Target, a DUF1636 domain-containing protein from Alphaproteobacteria: MSLYLQICQSCLPVEDKTLPDDAAFMNLQAALQTAGFEARIVSAPCLGVCSAPTSLTLQSEKRASYIFKDIDLKRDQADIIATCRLYLDSDNGWIEDARECGRLRHLLHAKIPAI

Starting minibinder: SLRYVRLYAGSVASDNPKDYEEALRKFLEIAKELAPGLSEEELIEIFRKIWEFNQKNPPYDWVND

Modelled complex:
């Protein structure tokens, strides 16, 4: 069960992008590991949400994908974890009741159906 | 890659919900860079499907009761 999270805070070309290295990002990585997710956090190409940084995507094999905008890595950690849990608990990635996603239920930018 | 180009298609569709031709034009500007192994015809078909999905399933409905 592989979860891909892409995080983007800038409009740099993909070859020049690096993942954030501040405390908020390191805390999120630790929280994902503690929650037991098999998660890969990767740098992503610009998805056109640069006016509302930070963007966060959720993807998994055979599941729908989500793009979120205006993420605050420092304050949204618990809501990100809850959203990841709901996402992975679904068979198809669709979250039918987003109330447990907290602030993220208001930050959805795009939904992309599974292949 | 196919994964990235589909994400971008969704983002562009969300930003341009009313004008398919404008949205497609914006998508194609960088779609080849995201998925260089796909032909323009394949890229257009990918975008059309995702744009149509977004019309029926707008992202703001996540806040509904």
């Amino acid at each position: 069960m592989s979860l891909y999270l892409q995080i983007c805070q800038s409009c740099l070309p993909v070859e020049d992008k690096t993942l954030p290295d501040d405390a908020a990002f390191m805390n999120l990585q630790a929280a994902l590991q503690t929650a037991g997710f098999e998660a890969r956090i990767v740098s992503a190409p610009c998805l056109g949400v640069c006016s509302a940084p930070t963007s966060l995507t959720l993807q998994s094999e055979k599941r729908a994908s989500y793009i979120f905008k205006d993420i605050d890595l420092k304050r949204d950690q618990a809501d990100i974890i809850a959203t990841c849990r709901l996402y992975l608990d679904s068979d198809n990635g669709w979250i039918e009741d987003a109330r447990e996603c907290g602030r993220l239920r208001h930050l959805l930018h795009a939904k992309i159906p599974a292949i | 890659s196919l994964r990235y180009v589909r994400l971008y298609a969704g983002s562009v569709a969300s930003d341009n919900p009313k004008d398919y031709e404008e949205a497609l034009r914006k998508f194609l500007e960088i779609a080849k860079e995201l998925a260089p192994g796909l032909s323009e015809e394949e890229l257009i078909e990918i975008f059309r499907k995702i744009w149509e999905f977004n019309q029926k399933n707008p992202p703001y409905d996540w806040v509904n009761d």

Every structure and binding effect here is a computed prediction, not a measurement.

## Step 1: Position 63

Q: What does V63→E, in helix 4 of the binder, do?

A: Predicted binding is about the same, so the starting design remains the incumbent, the best so far. Valine touches target R105 and H106, and its backbone hydrogen-bonds to R105. Glutamate keeps only the H106 contact and, despite its charge, forms no salt bridge.

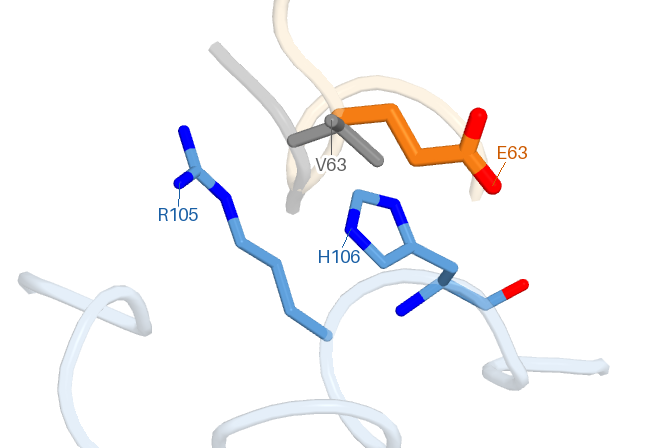
V63→E beside target R105 and H106, with the old side chain gray, the new one orange and target residues blue. These views use one predicted model apiece and draw its polar contacts as dashes; a bond that most other predictions lack is treated as absent in the text.

## Step 2: Positions 6 and 11

Q: How does R6→M + S11→T, both in helix 1, fare?

A: The pair is predicted to bind more weakly and is dropped. Methionine still lies against target I112 and I115 but loses arginine's hydrogen bond to the target P113 backbone. Threonine keeps serine's bond to the target L47 backbone, but trades the bond to H109 for packing against L47, G48 and H109. Either mutation could be responsible.

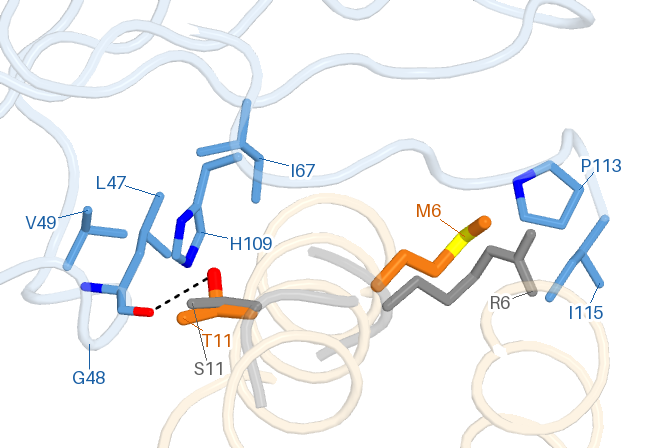
R6→M + S11→T with target L47, G48, H109, P113 and I115.

## Step 3: Position 22

Q: What follows from E22→K in helix 2?

A: The prediction hardly moves, and the incumbent stays. Neither side chain makes lasting contact with the target, which probably explains why reversing the charge is tolerated.

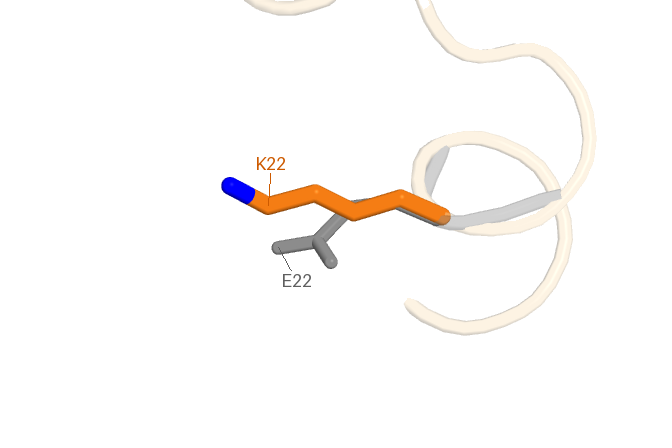
E22→K, with no target residue near enough to draw.

## Step 4: Position 4

Q: How does Y4→R in helix 1 compare with the incumbent?

A: It is predicted to bind about equally and is not kept. Tyrosine rests on target Q6 and P45, arginine only on P45, and binder L34 loses its own P45 contact. This patch appears forgiving.

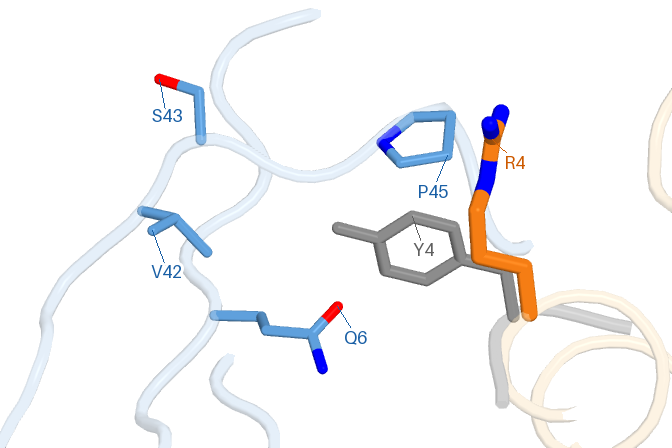
Y4→R near target Q6, S43 and P45.

## Step 5: Position 10

Q: What is the effect of G10→I in helix 1?

A: The variant is predicted to bind more weakly, so glycine stays. Glycine only grazes target A110 and I112, whereas isoleucine presses on A110. Some contacts form elsewhere, but binder R6 loses its bond to target P113, binder L7 leaves target L47, and binder L2 leaves target I115. The added bulk may shift how the helix sits.

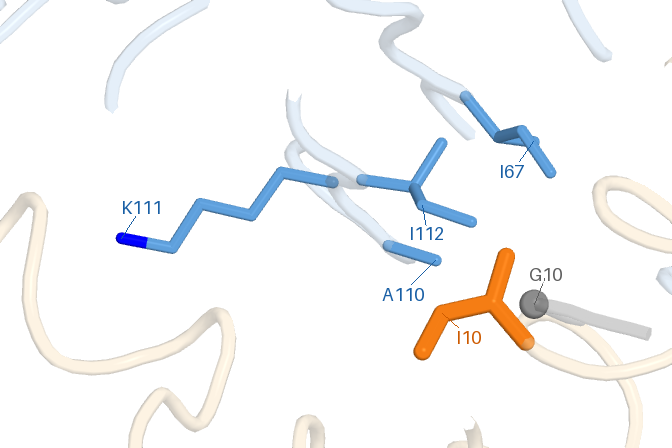
G10→I with target I67, A110, K111 and I112.

## Step 6: Position 2

Q: What happens with L2→H, near the start of helix 1?

A: Predicted affinity is essentially unchanged, and leucine is retained. Histidine gives up leucine's contact with target I115, while binder Y4 and I50 reach target A44 and I112, respectively. The lost contact may be minor or offset by these gains.

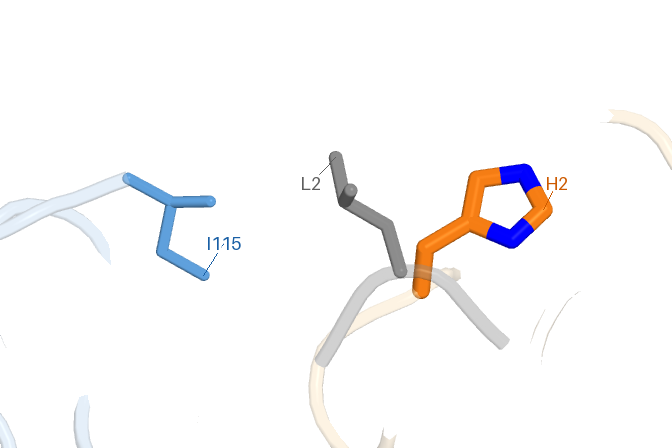
L2→H beside target I115.

## Step 7: Position 63

Q: How does the binder respond to V63→I in helix 4?

A: It is predicted to bind much as before, leaving the incumbent in place. Isoleucine only brushes target R105 and H106 and lacks valine's backbone bond to R105, suggesting that those contacts contribute little.

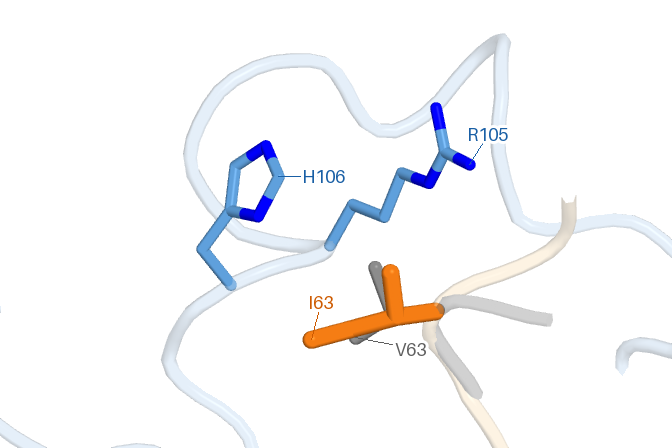
V63→I beside target R105 and H106.

## Step 8: Positions 4 and 7

Q: What does Y4→E + L7→K do in helix 1?

A: This design is predicted to bind far more weakly and is discarded. Tyrosine contacts target Q6 and P45, and leucine nestles among target L47, T57, Q59 and I67. The variant cannot be placed reliably, so its contacts are unknown. Putting charges against partly nonpolar surface may be costly, but the two effects cannot be separated.

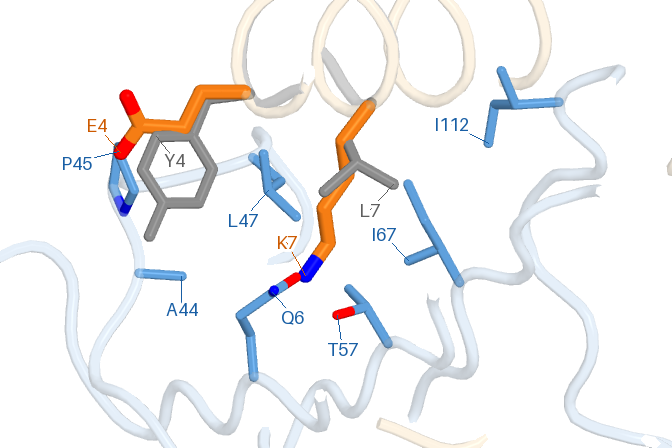
Y4→E + L7→K laid onto the incumbent's pose, with target Q6, P45, L47, T57 and I67.

## Step 9: Position 59

Q: How does P59→A in helix 4 fare?

A: With alanine the design is predicted to bind more tightly, and it becomes the incumbent. Both residues sit against target L108 and H109, so the contacts do not explain the gain. Removing proline's ring might let the backbone settle more comfortably.

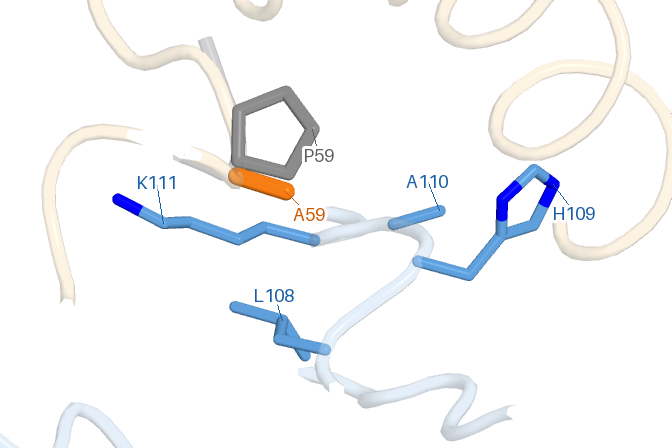
P59→A with target L108, H109, A110 and K111.

## Step 10: Positions 7 and 63

Q: What comes of L7→Q + V63→E, in helices 1 and 4?

A: The combination is predicted to bind more tightly, and both mutations join A59 in the incumbent. Leucine touches target L47, Q59 and I67; glutamine keeps L47 and adds a hydrogen bond to target Q6. Valine touches target R105 and H106; glutamate keeps H106 and hydrogen-bonds to it. The neutral result of V63→E in step 1 points toward glutamine, although that test used a different background.

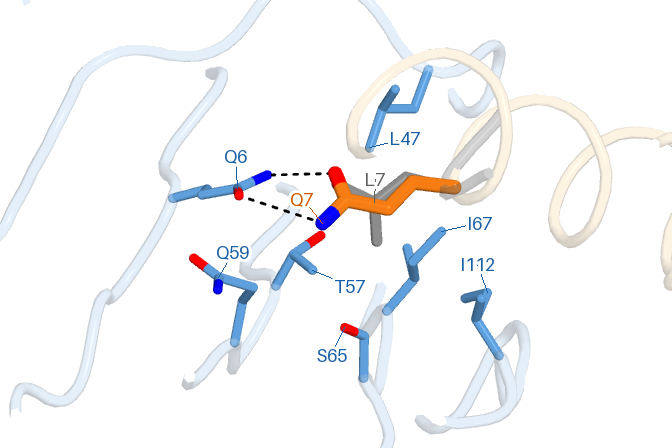
L7→Q with target Q6, L47, Q59 and I67.

## Step 11: Position 11

Q: What does S11→T in helix 1 do by itself?

A: The variant is predicted to bind more weakly, so serine stays. Threonine preserves the bond to the target L47 backbone and presses against L47, G48 and H109, but serine's hydrogen bonding to H109 disappears. A new bond from binder D15 to target H109 does not make up the difference. The extra methyl group probably crowds a snug site, which could also account for step 2.

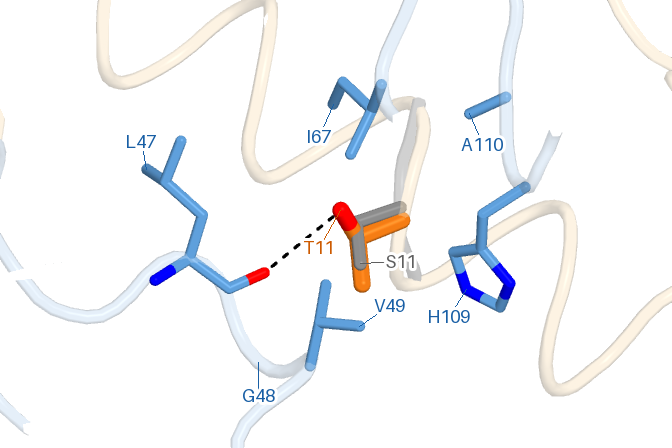
S11→T with target L47, G48, V49 and H109.

## Step 12: Position 60

Q: What is the result of Y60→S in helix 4?

A: Predicted to bind more tightly, this variant takes over as the incumbent. Neither tyrosine nor serine engages the target steadily, so direct contacts offer no explanation. An effect on the binder's local conformation is possible.

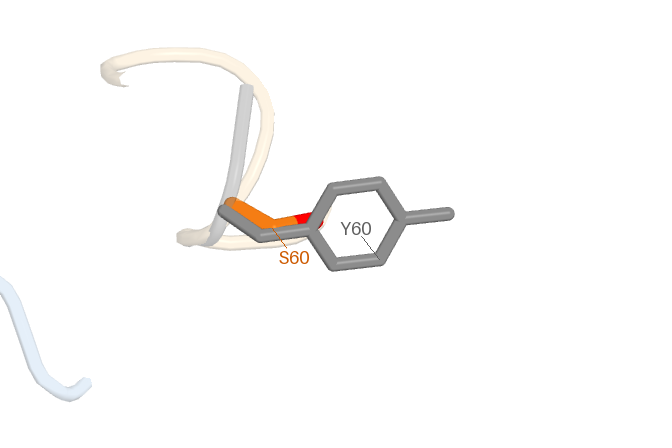
Y60→S, with no target residue close enough to show.

## Step 13: Positions 4 and 7

Q: How does Y4→M + Q7→E in helix 1 compare?

A: It is predicted to bind more weakly and is set aside. Methionine keeps tyrosine's contact with target P45, though binder L34 loses its own. Glutamate still hydrogen-bonds to target Q6 but no longer rests on L47. As in step 8, a charge at position 7 may be unwelcome, but both steps also alter position 4.

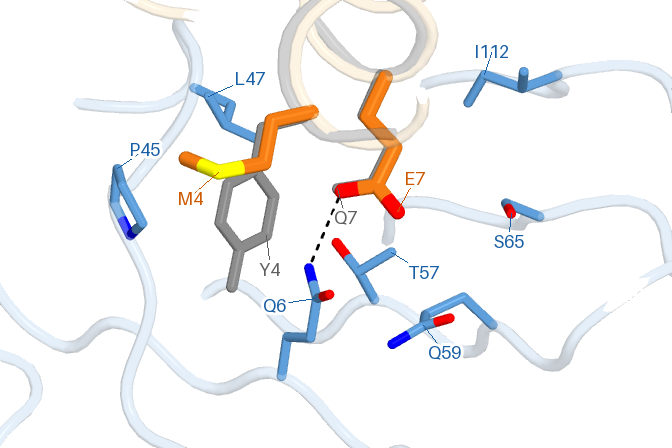
Y4→M + Q7→E with target Q6, P45 and L47.

## Step 14: Position 63

Q: What happens with E63→Q in helix 4?

A: Predicted binding holds level, and glutamate is carried forward. Glutamine merely skims target R105 and H106, losing the backbone bond to the first and the hydrogen bond to the second. These bonds seem dispensable, which again favors Q7 as the source of the gain in step 10.

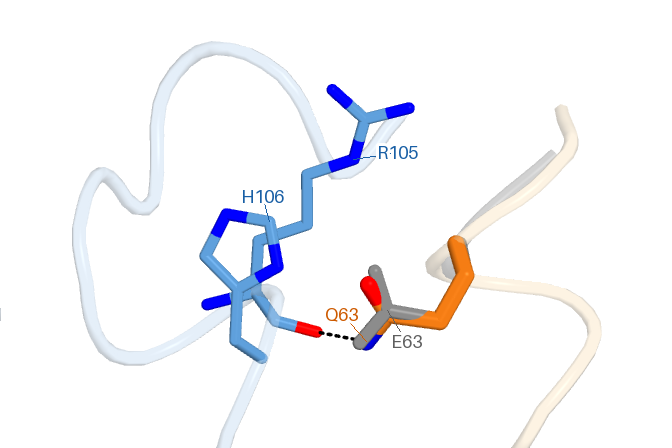
E63→Q beside target R105 and H106.

## Step 15: Positions 15 and 59

Q: What does D15→L + A59→I, in helices 1 and 4, do?

A: The design is predicted to bind much more weakly, and neither mutation is kept. Aspartate grazes target G48 and H109, while leucine leans on H109. Isoleucine adds target A110 to alanine's L108 and H109 contacts. Nearby interactions rearrange: the backbone bond to target K111 passes from binder P58 to N57, which loses target W94. Crowding around target H109 is plausible, though neither mutation is tested alone.

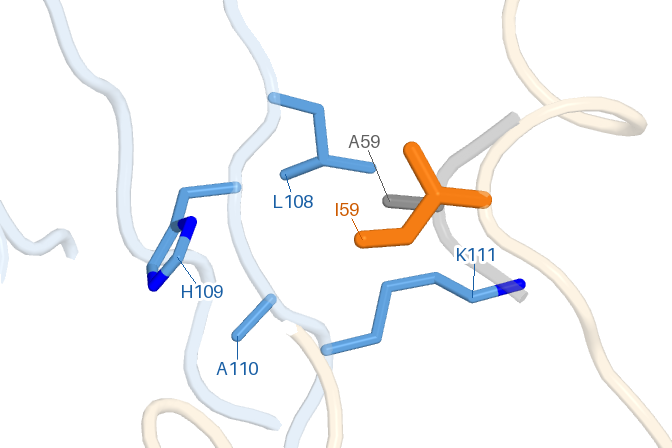
A59→I with target L108, H109, A110 and K111.

## Step 16: Position 14

Q: How does S14→I in helix 1 fare?

A: The incumbent stands, because the variant is predicted to bind far more weakly. Serine touches target H109 and hydrogen-bonds to its backbone. Isoleucine contacts target H109 and A110 but has no hydroxyl to make that bond. Binder S11 also loses its backbone bond to H109, and binder A59 its contact there, suggesting that the bulk disturbs the whole cluster.

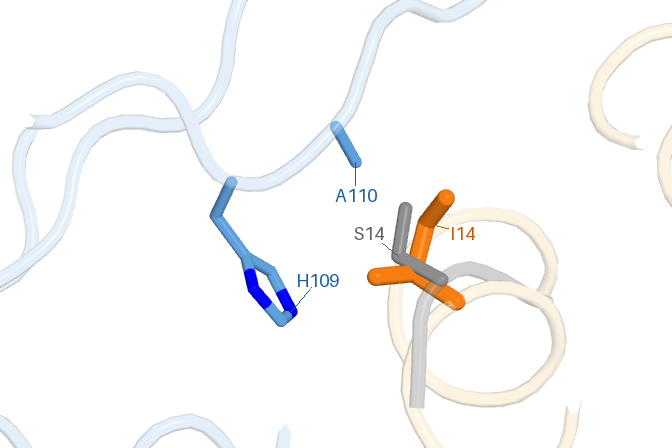
S14→I beside target H109 and A110.

## The resulting design

The best design comes from step 12 and carries L7→Q + P59→A + Y60→S + V63→E. It is predicted to bind far more tightly than the start, with a confidently modelled interface.

Final sequence: SLRYVRQYAGSVASDNPKDYEEALRKFLEIAKELAPGLSEEELIEIFRKIWEFNQKNPASDWEND

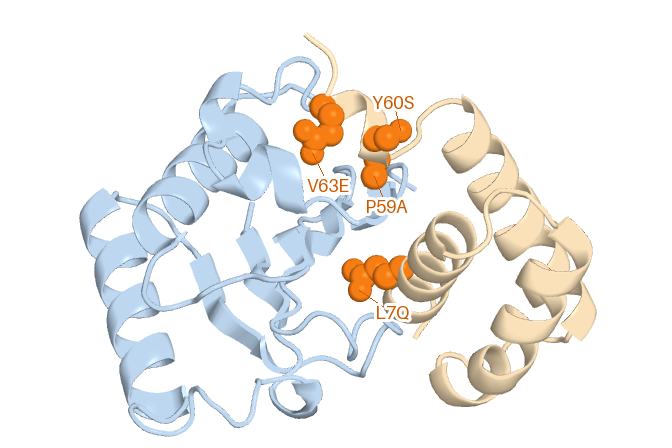
The whole final complex, with the target pale blue, the binder pale orange and the side chains that differ from the start as orange spheres.

## What this target wants

The predictions favor small binder residues around target H109 and A110: glycine at 10, hydrogen-bonding serines at 11 and 14, and alanine at 59. At binder position 7 they favor neutral, polar glutamine, which bonds to target Q6 while resting on L47, although that evidence comes from paired mutations. Serine is preferred over tyrosine at 60, for reasons the contacts do not reveal.

Larger side chains fill out the modelled interface. Binder R6 lies on target I112 and I115 and bonds to the P113 backbone. Binder F53 meets target W94, K111 and P113, and binder W62 occupies a largely hydrophobic site including target Y66, F68, I95 and L108. Their importance is inferred from structure, since none is mutated alone. Binder positions 2, 4, 22 and 63 tolerate the single mutations tried.

The predictions argue against branched side chains at binder positions 10, 11 and 14, even when they add packing. More tentatively, they disfavor a charge at 7 and bulky hydrophobic residues at 15 and 59 together.